Client: My target is a SWIM zinc finger family protein from Lactiplantibacillus plantarum.

Target sequence: MDWEDYFPTAIAERGYDYYLQGYVTDLKRTKTQITAMVTGTQDYGVVIDLANGDFHGGACECPYANSHPYCKHMAAVLCQATAADKPASPGLFECGVGP

Starting antibody Fv, numbered sequentially along each chain: VH: QVQLQQSGAEVMKPGASVKISCKGTGYTSTSLRLEWVKQRPGHGLERIGEIGVSTGETNYNEKFRGKATFTADKSSKTAYMQLSSLTSEDSAVYYCARRKIRPGIKVYWGQGTSVTVSS VL: DVLMTQTPLSLPVSLGDQASISCRSSQSLLDDDGNTYLEWYLQKPGQSPKLLIYKVSNRASGVPDRFSGSGSGTDFTLKISRVEAEDLGVYYCFQLWDITGTFGGGTKLEIK

The two are predicted to dock like this:
């Protein structure tokens, strides 16, 4: 699932930092959604919408998401979900776009 | 390896438009965001903005809104920048760059494209 | 867009000296996640820029430990503990706090 291209570079980088810090919890995935909690200044619920297994937008409880379609909390959830999809791994990639 | 290859030097007349390209190779993801940076002699680096190659999503630094227009071709992993209404102030080297966040941050730069605007 | 101001514009040094370059932003670069999104780049003559430091103090891959970054809020410093010939060039700070990131005006590190 490719998702980074939807996010401004600054937002994607912040999301990755959140993911690395272990702030994404309670990640659950169905055919149509990924849901999780993201801990930062406050705890925020995140919903990622899926269409045919691909990223199709979502929502976040954070104030930034009131006026922007893609926030760092959504990016963090996508980082964790993408990492869970890779069975092997180590070293070169942890989340996001490879070489 | 990741590489960004830019189009060749351009010599243009004032008032014309020019379109330069940046092609990414050596990566497996279709997700590719590219930034454009201007460097005039004596003026340092200026960020122009960025484009997502597969989505067409853009942002522009305010100074370049109306001057630069980004487009992209997903199938060839190529980004384009068009500069309009050229003046001598547009004479510069233009770089494209790509950020890879993992592991650690790496920034890959194209070789630069020289644009010269002369009468 | 956030304004980035570097001082000095030119920094003449002897090899082996410590060098210190200052960068100030027009507003805080601290995000609500506790991270500060300030970077340093070096551009050597005839080359593309290279990332040295990200998030104030983290060295990019392959950057020698004689380079260190510090600062917070709006005031940031890049230090080179012992300048070598390969360190000469123009240094730029860059903020990625705003989605429309901006560079500072540059500081040329050159031999006295």
């Amino acid at each position: 699932m490719d998702w980074e291209d939807y996010f401004p570079t600054a937002i994607a980088e912040r999301g990755y930092d959140y993911y690395l810090q272990g702030y994404v919890t309670d990640l659950k995935r169905t055919k149509t959604q990924i849901t999780a909690m993201v801990t930062g200044t406050q705890d925020y619920g995140v919903v990622i919408d899926l269409a045919n297994g691909d990223f199709h937008g979502g929502a976040c409880e954070c104030p930034y998401a009131n006026s922007h379609p893609y926030c760092k909390h959504m990016a963090a959830v996508l980082c964790q979900a993408t990492a869970a999809d890779k069975p092997a791994s180590p070293g070169l990639f942890e989340c996001g776009v490879g070489p | 390896q990741v590489q960004l290859q830019q189009s060749g030097a351009e010599v243009m007349k004032p008032g014309a438009s020019v379109k330069i390209s940046c092609k990414g190779t050596g990566y497996t993801s279709t997700s590719l965001r590219l930034e454009w940076v201007k460097q005039r002699p004596g003026h340092g680096l200026e960020r122009i903005g960025e484009i997502g190659v597969s989505t067409g999503e853009t942002n522009y630094n305010e100074k370049f809104r109306g001057k630069a227009t980004f487009t992209a071709d997903k199938s060839s992993k190529t980004a384009y920048m068009q500069l309009s209404s050229l003046t001598s102030e547009d004479s510069a080297v233009y770089y494209c760059a790509r950020r890879k966040i993992r592991p650690g941050i790496k920034v890959y730069w194209g070789q630069g494209t020289s644009v010269t605007v002369s009468s | 867009d956030v304004l980035m101001t570097q001082t000095p514009l030119s920094l003449p040094v002897s090899l082996g000296d410590q060098a210190s370059i200052s960068c100030r932003s027009s507003q805080s670069l601290l995000d609500d996640d506790g991270n500060t999104y300030l970077e340093w780049y070096l551009q050597k003559p005839g080359q593309s820029p290279k990332l040295l430091i990200y998030k104030v103090s983290n060295r990019a891959s392959g950057v020698p430990d004689r380079f260190s970054g510090s600062g917070s809020g709006t005031d940031f410093t890049l230090k080179i503990s012992r300048v070598e010939a390969e360190d000469l060039g123009v240094y730029y700070c860059f903020q990625l706090w705003d989605i429309t990131g901006t560079f500072g005006g540059g500081t040329k590190l050159e031999i006295k």

Consultant: All structures and effects here are computed predictions, not measurements.

Client: I need a binder at least as good as the starting design. Does heavy-chain Arg33→Met/Arg102→Pro with light-chain Ile99→Thr clear that bar?

Consultant: Yes, it is predicted to surpass it, and becomes the working design. Heavy-chain Met33 still rests against target Asp5 but loses arginine's backbone hydrogen bonds. In CDR-H3, Pro102 keeps target Tyr16 while giving up a salt bridge to Glu4. Light-chain Thr99 retains target Pro8 and Ile11. These contacts don't explain the gain, and no single edit can take credit.

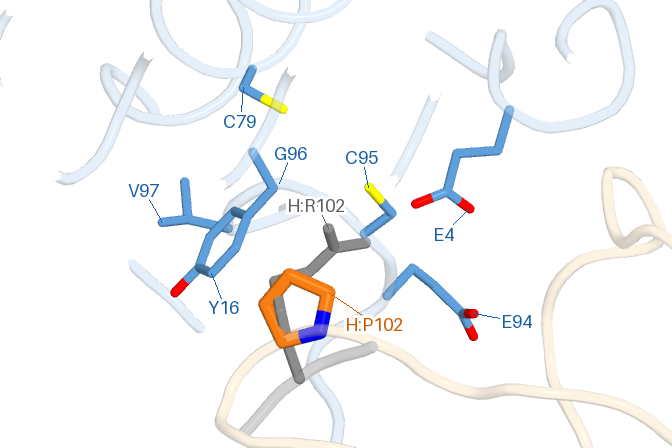
Heavy-chain Arg102→Pro near target Glu4, Tyr16 and Glu94, with the old side chain gray, the new one orange and target residues blue. Dashes in these pictures mark polar contacts in a single prediction; the text follows the consensus of the predictions, so the two can differ.

Client: What is the expected affinity change for light-chain Asp32→Gly/Lys55→Asn?

Consultant: A large predicted decrease, so the working design stays. Light-chain Asp32 pairs with target Lys72 and hydrogen-bonds to Tyr18, while light-chain Lys55 pairs with target Asp17. The replacements only graze the target. Losing this charge complementarity probably hurts, though the edits aren't separated.

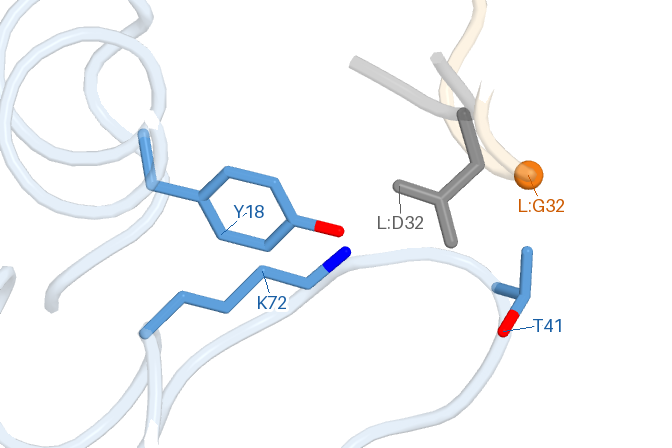
Light-chain Asp32→Gly with target Tyr18, Thr41 and Lys72.

Client: Suppose heavy-chain Thr55→Gly were present. Would this become a poorer binder?

Consultant: No, it is modelled as about as good, and isn't adopted. This CDR-H2 position loses its side-chain contacts with target Asp5 and Tyr6, but its backbone still hydrogen-bonds to Asp5. The threonine side chain appears dispensable.

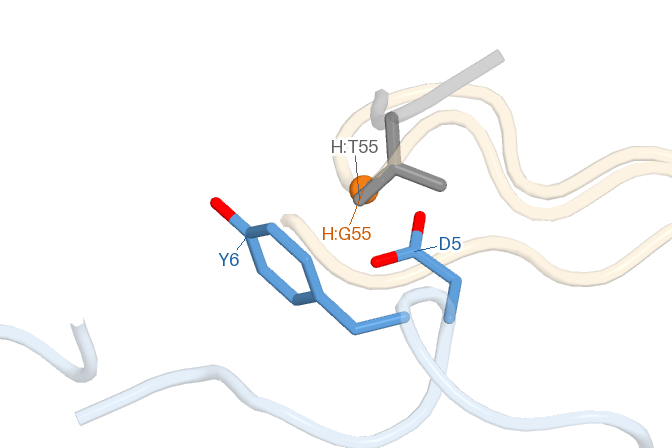
Heavy-chain Thr55→Gly with target Asp5 and Tyr6.

Client: Is heavy-chain Thr55→Asn expected to increase affinity?

Consultant: No, a large decrease is expected, and threonine stays. Asparagine still touches target Asp5 and Tyr6, but the hydrogen bond from its own backbone to Asp5 disappears. Since glycine is tolerated, a longer side chain may disturb how the loop sits.

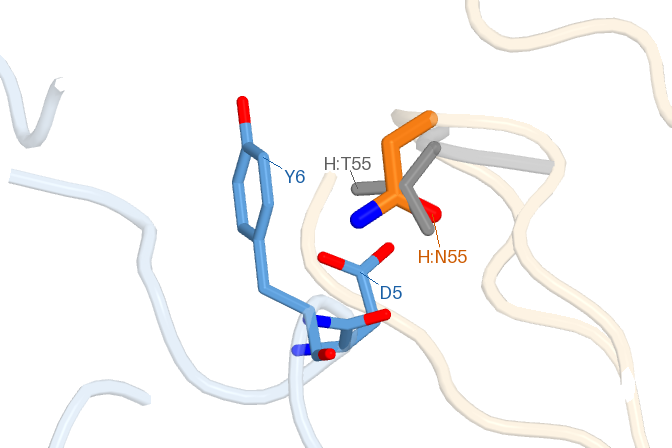
Heavy-chain Thr55→Asn with target Asp5 and Tyr6.

Client: Does heavy-chain Glu50→Pro/Asn59→Asp with light-chain Lys55→Arg at least match the working design?

Consultant: No, it is predicted to fall far short, and is dropped. Beforehand, heavy-chain Glu50 hydrogen-bonds to target Thr9, heavy-chain Asn59 brushes Pro8, and light-chain Lys55 pairs with Asp17. The variant can't be placed reliably, so its contacts are unknown. Proline cannot reproduce glutamate's bonds and may distort the backbone, making it a plausible but unproven culprit.

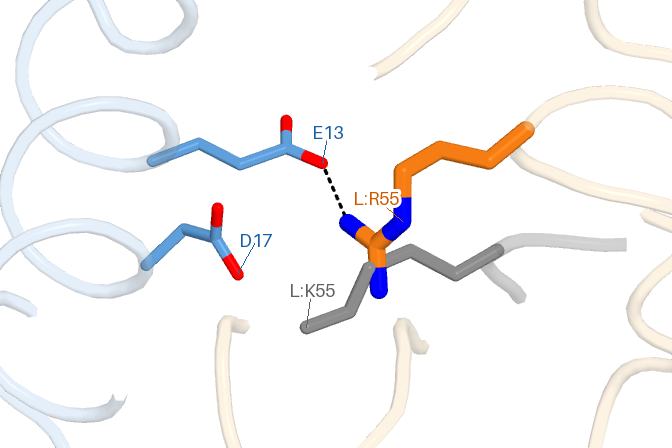
Light-chain Lys55→Arg with target Glu13 and Asp17.

Client: How is affinity expected to change with heavy-chain Arg99→Lys?

Consultant: An increase is predicted, and the edit joins the working design. Lysine preserves this CDR-H3 position's salt bridge to target Glu13 and adds contact with Thr9, while heavy-chain Ile101 picks up target Ala12. The slimmer cation may fit better against the target's helix.

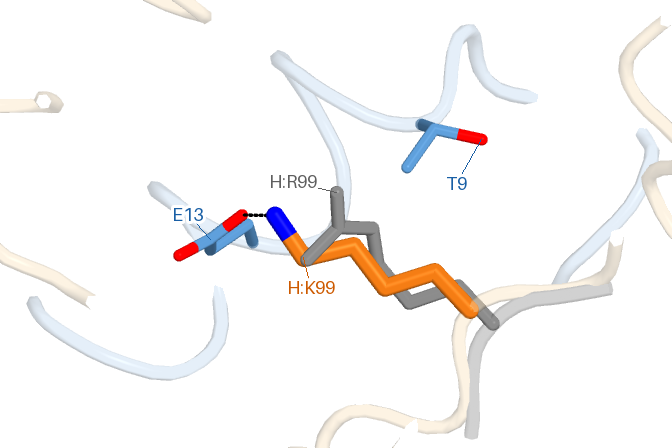
Heavy-chain Arg99→Lys with target Thr9 and Glu13.

Client: Would heavy-chain Tyr27→Gly with light-chain Leu96→Gly make a poorer binder?

Consultant: No, predicted binding is about as good, and neither edit is kept. Heavy-chain position 27 loses touch with target Pro99. Light-chain position 96 loses its packing against target Ala10 and its backbone bond to Arg14. Neither large side chain seems essential, although new heavy-chain contacts with target Glu4 and Asp5 could compensate.

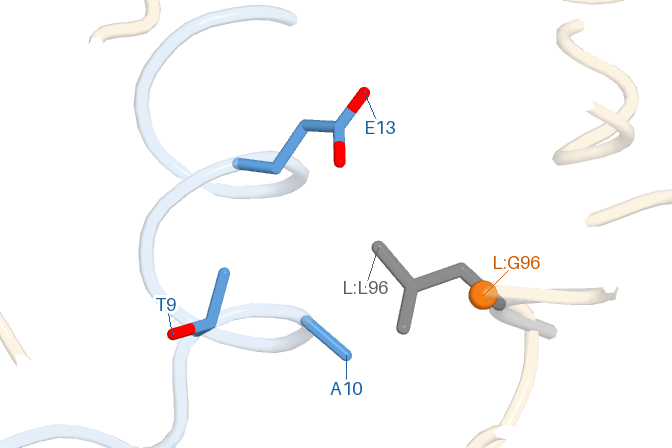
Light-chain Leu96→Gly with target Thr9, Ala10 and Glu13.

Client: Should we expect higher affinity from heavy-chain Gly52→Lys?

Consultant: No, a steep drop is expected, so glycine remains. It lies close to target Asp5, just before the CDR-H2 residues that hydrogen-bond to that aspartate. With lysine, no dependable complex emerges. A positive charge looks attractive here, but there is probably no room for the long side chain.

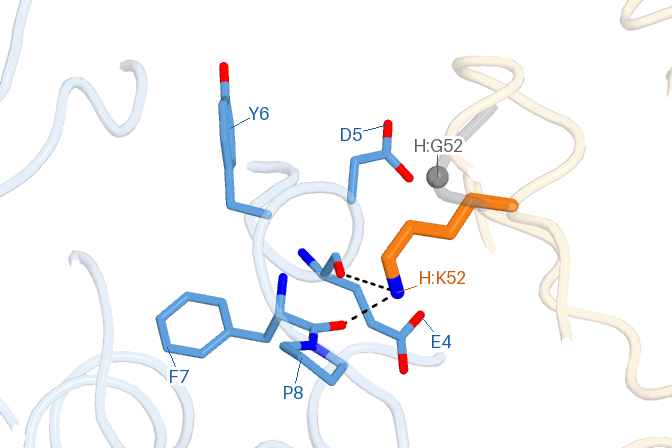
Heavy-chain Gly52→Lys beside the target stretch from Glu4 to Pro8.

Client: Does heavy-chain Arg98→Tyr/Pro103→Glu hold up against the working design?

Consultant: Yes, it matches it in the predictions, without replacing it. Heavy-chain Tyr98 trades a salt bridge with target Glu4 for a hydrogen bond. Heavy-chain Glu103 puts a negative charge near target Glu94, where proline made simple contact. Both look unfavorable, so the contacts don't explain the tolerance.

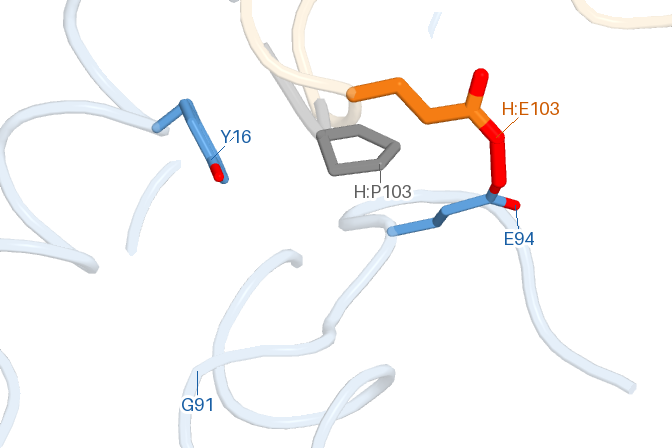
Heavy-chain Pro103→Glu with target Tyr16, Gly91 and Glu94.

Client: What affinity change is expected from heavy-chain Thr28→Leu/Thr55→Lys?

Consultant: A large computed decrease, and both are discarded. Heavy-chain position 28 loses target Pro99. Heavy-chain Lys55 keeps its backbone bond to target Asp5 but loses threonine's bond to the Asp5 backbone, and heavy-chain Ser29 and Ser31 lose hydrogen bonds too. This fits position 55 disliking longer side chains, though the leucine may contribute.

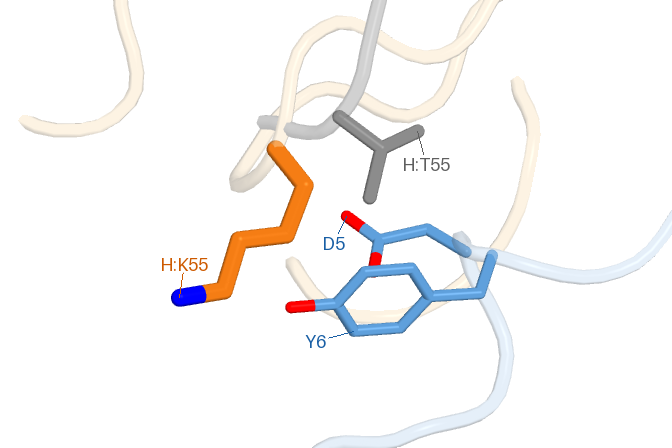
Heavy-chain Thr55→Lys with target Asp5 and Tyr6.

Client: Suppose we had heavy-chain Pro102→Arg with light-chain Asn35→Gln. Would binding suffer?

Consultant: No, it is predicted to stay about level, and the working design is unchanged. The restored heavy-chain arginine exchanges contacts with target Tyr16 and Cys95 for a salt bridge to Glu94. Light-chain Gln35 loses asparagine's hydrogen bond to target Asp17. These effects may cancel, or both positions may be permissive.

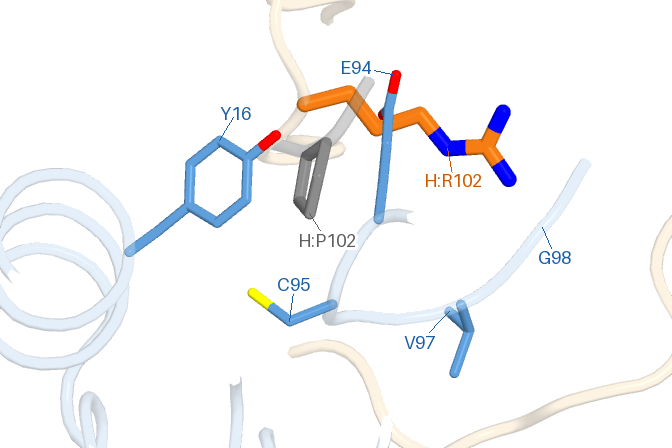
Heavy-chain Pro102→Arg with target Tyr16, Glu94 and Cys95.

Client: Is an affinity gain expected from heavy-chain Ser54→Asn?

Consultant: No, little change is expected, so serine stays. Asparagine replaces the side-chain hydrogen bond to target Asp5 with packing, while the backbone bond persists. That suggests the backbone matters more here than the hydroxyl.

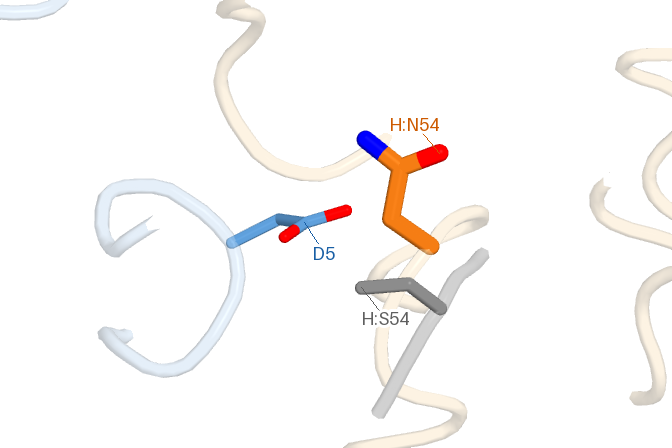
Heavy-chain Ser54→Asn with target Asp5.

Client: Is heavy-chain Gly104→Glu with light-chain Glu39→Asp at least as good as the working design?

Consultant: Yes, it is predicted to be better, and both edits carry forward. Heavy-chain position 104 makes no lasting target contact either way. Light-chain Glu39 sits near target Glu13, and the shorter aspartate withdraws from that like charge. Reduced repulsion is a reasonable inference, but neither edit is tested alone.

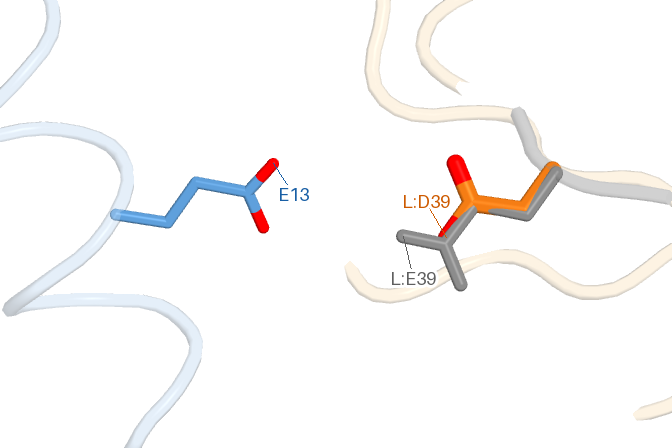
Light-chain Glu39→Asp with target Glu13.

Client: What is the expected effect on affinity of heavy-chain Ser29→Asp/Glu57→His/Ile101→Ser?

Consultant: A predicted decrease, so none is retained. Heavy-chain Asp29 turns a hydrogen bond with target Asp2 into a like-charge encounter. Heavy-chain Ser101 bonds to target Glu4 but surrenders isoleucine's packing against Glu13 and Tyr16. Heavy-chain His57 adds a bond to the backbone of target Tyr6. Repulsion and lost packing may outweigh the new bonds.

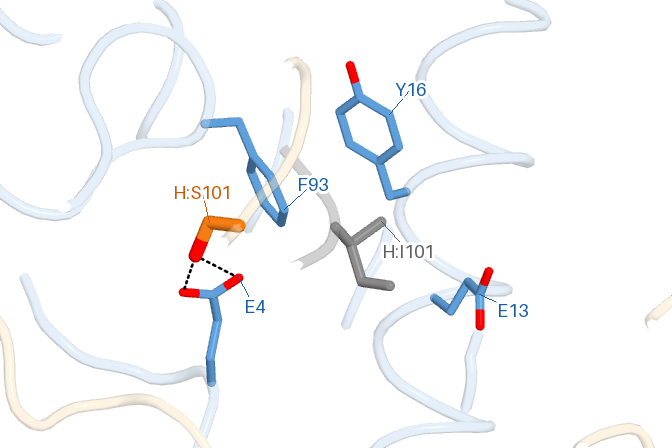
Heavy-chain Ile101→Ser with target Glu4, Glu13 and Tyr16.

Client: With heavy-chain Met33→Trp, would the binder be poorer?

Consultant: Yes, far poorer by prediction, and methionine stays. It lies against target Asp5, whereas the tryptophan variant has no trustworthy docked arrangement. Arginine and methionine, both flexible, fit this CDR-H1 site, so a broad, rigid ring probably crowds the target's loop.

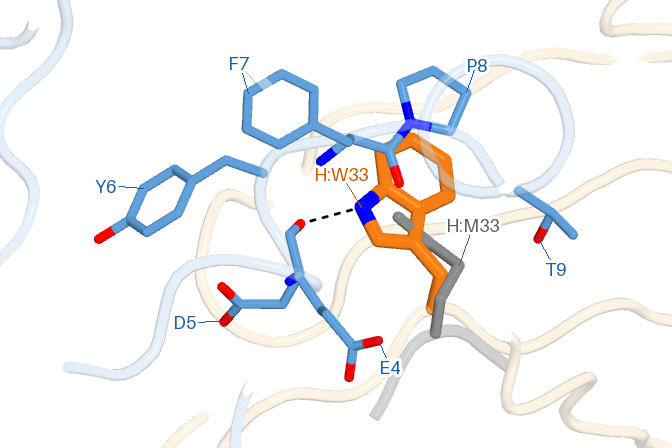
Heavy-chain Met33→Trp beside the target stretch from Glu4 to Thr9.

Client: Is heavy-chain Ser31→Gln/Leu32→Gly/Ser54→Asp expected to raise affinity?

Consultant: No, no real change is expected, and the working design stands. Heavy-chain Gln31 gives up serine's hydrogen bonds to target Asp5 and meets Phe93 instead. Heavy-chain position 32 makes only glancing contact either way. Heavy-chain Asp54 brings a like charge near target Asp5 yet keeps the backbone bond, which may be why it is tolerated.

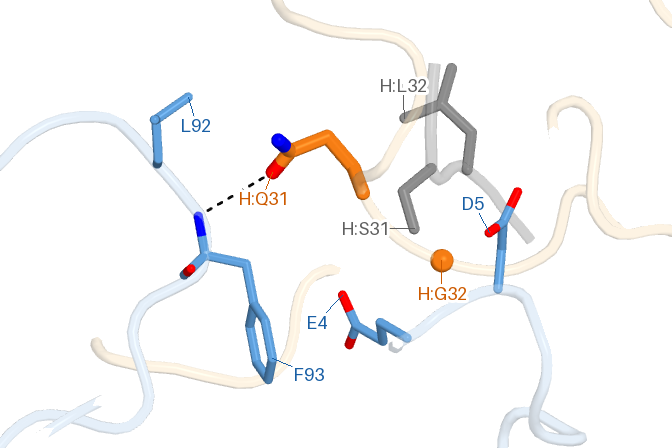
Heavy-chain Ser31→Gln/Leu32→Gly with target Glu4, Asp5, Leu92 and Phe93, the old binder laid onto the new pose.

Client: Does light-chain Lys55→Tyr meet the bar set by the working design?

Consultant: Yes, it is predicted to exceed it, and is adopted. This CDR-L2 position gives up its salt bridge to target Asp17, but tyrosine both lies against Glu13 and hydrogen-bonds to it. The heavy chain also gains contacts with target Val97, while its Ile101 leaves Glu13 and Tyr16. Tyrosine's reach and polar tip may supply what the short asparagine couldn't, although that variant, like the arginine one, carried other edits.

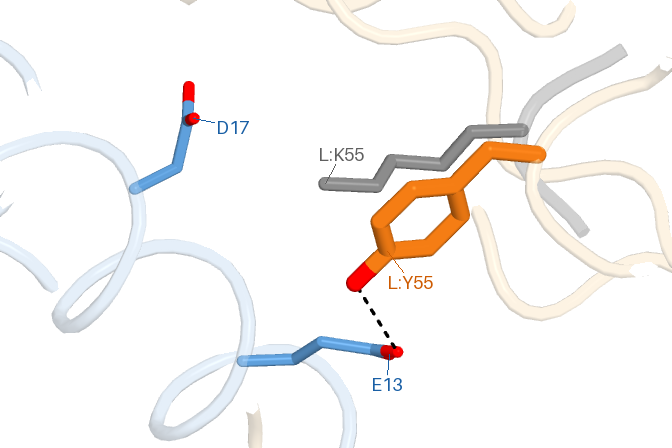
Light-chain Lys55→Tyr with target Glu13 and Asp17.

Client: Which design is best overall?

Consultant: That last variant, which is predicted to bind far better than the start, with a confidently modelled interface. It carries heavy-chain Arg33→Met/Arg99→Lys/Arg102→Pro/Gly104→Glu and light-chain Glu39→Asp/Lys55→Tyr/Ile99→Thr.

Final sequence: VH: QVQLQQSGAEVMKPGASVKISCKGTGYTSTSLMLEWVKQRPGHGLERIGEIGVSTGETNYNEKFRGKATFTADKSSKTAYMQLSSLTSEDSAVYYCARKKIPPEIKVYWGQGTSVTVSS VL: DVLMTQTPLSLPVSLGDQASISCRSSQSLLDDDGNTYLDWYLQKPGQSPKLLIYYVSNRASGVPDRFSGSGSGTDFTLKISRVEAEDLGVYYCFQLWDTTGTFGGGTKLEIK

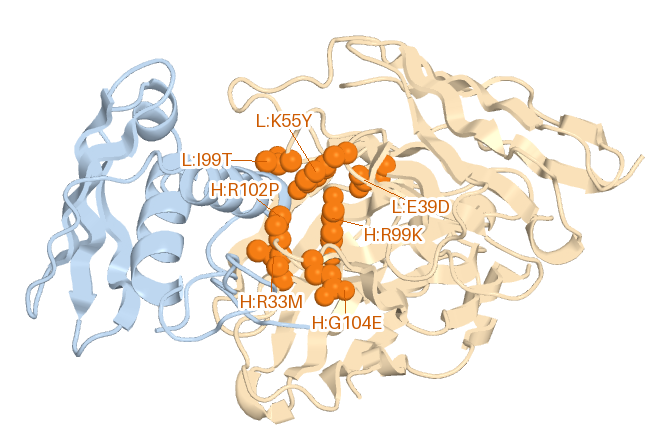
The whole final complex, with the target pale blue, the binder pale orange and side chains that differ from the start as orange spheres.

Client: So what does this target want from a binder?

Consultant: The predictions favor a close fit around the target's N-terminal loop. Heavy-chain residues 53 to 55 hold target Asp5 through their backbone, and heavy-chain Glu50 hydrogen-bonds to target Thr9. Heavy-chain position 52 is best left as glycine, 55 as threonine or glycine, and 33 as something flexible like methionine.

On the adjoining helix, target Glu13 is best met by heavy-chain Lys99 and light-chain Tyr55, the individually supported improvements, with the shorter aspartate at light-chain 39 as a likely help. Light-chain Asp31 and Asp32 supply negative charge for target Arg14 and Lys72, while heavy-chain Ile101, Pro102 and Pro103 provide nonpolar contact around target Ala12, Tyr16 and the C-terminal loop. Heavy-chain positions 27, 31, 54 and 103 and light-chain 96 appear more forgiving.

The predictions argue against bulk at heavy-chain 33 and 52 and longer side chains at heavy-chain 55. With less certainty, because the edits came in groups, they also disfavor proline at heavy-chain 50, an acid at heavy-chain 29, serine at heavy-chain 101, and stripping the charges from light-chain 32 and 55 without supplying new contacts.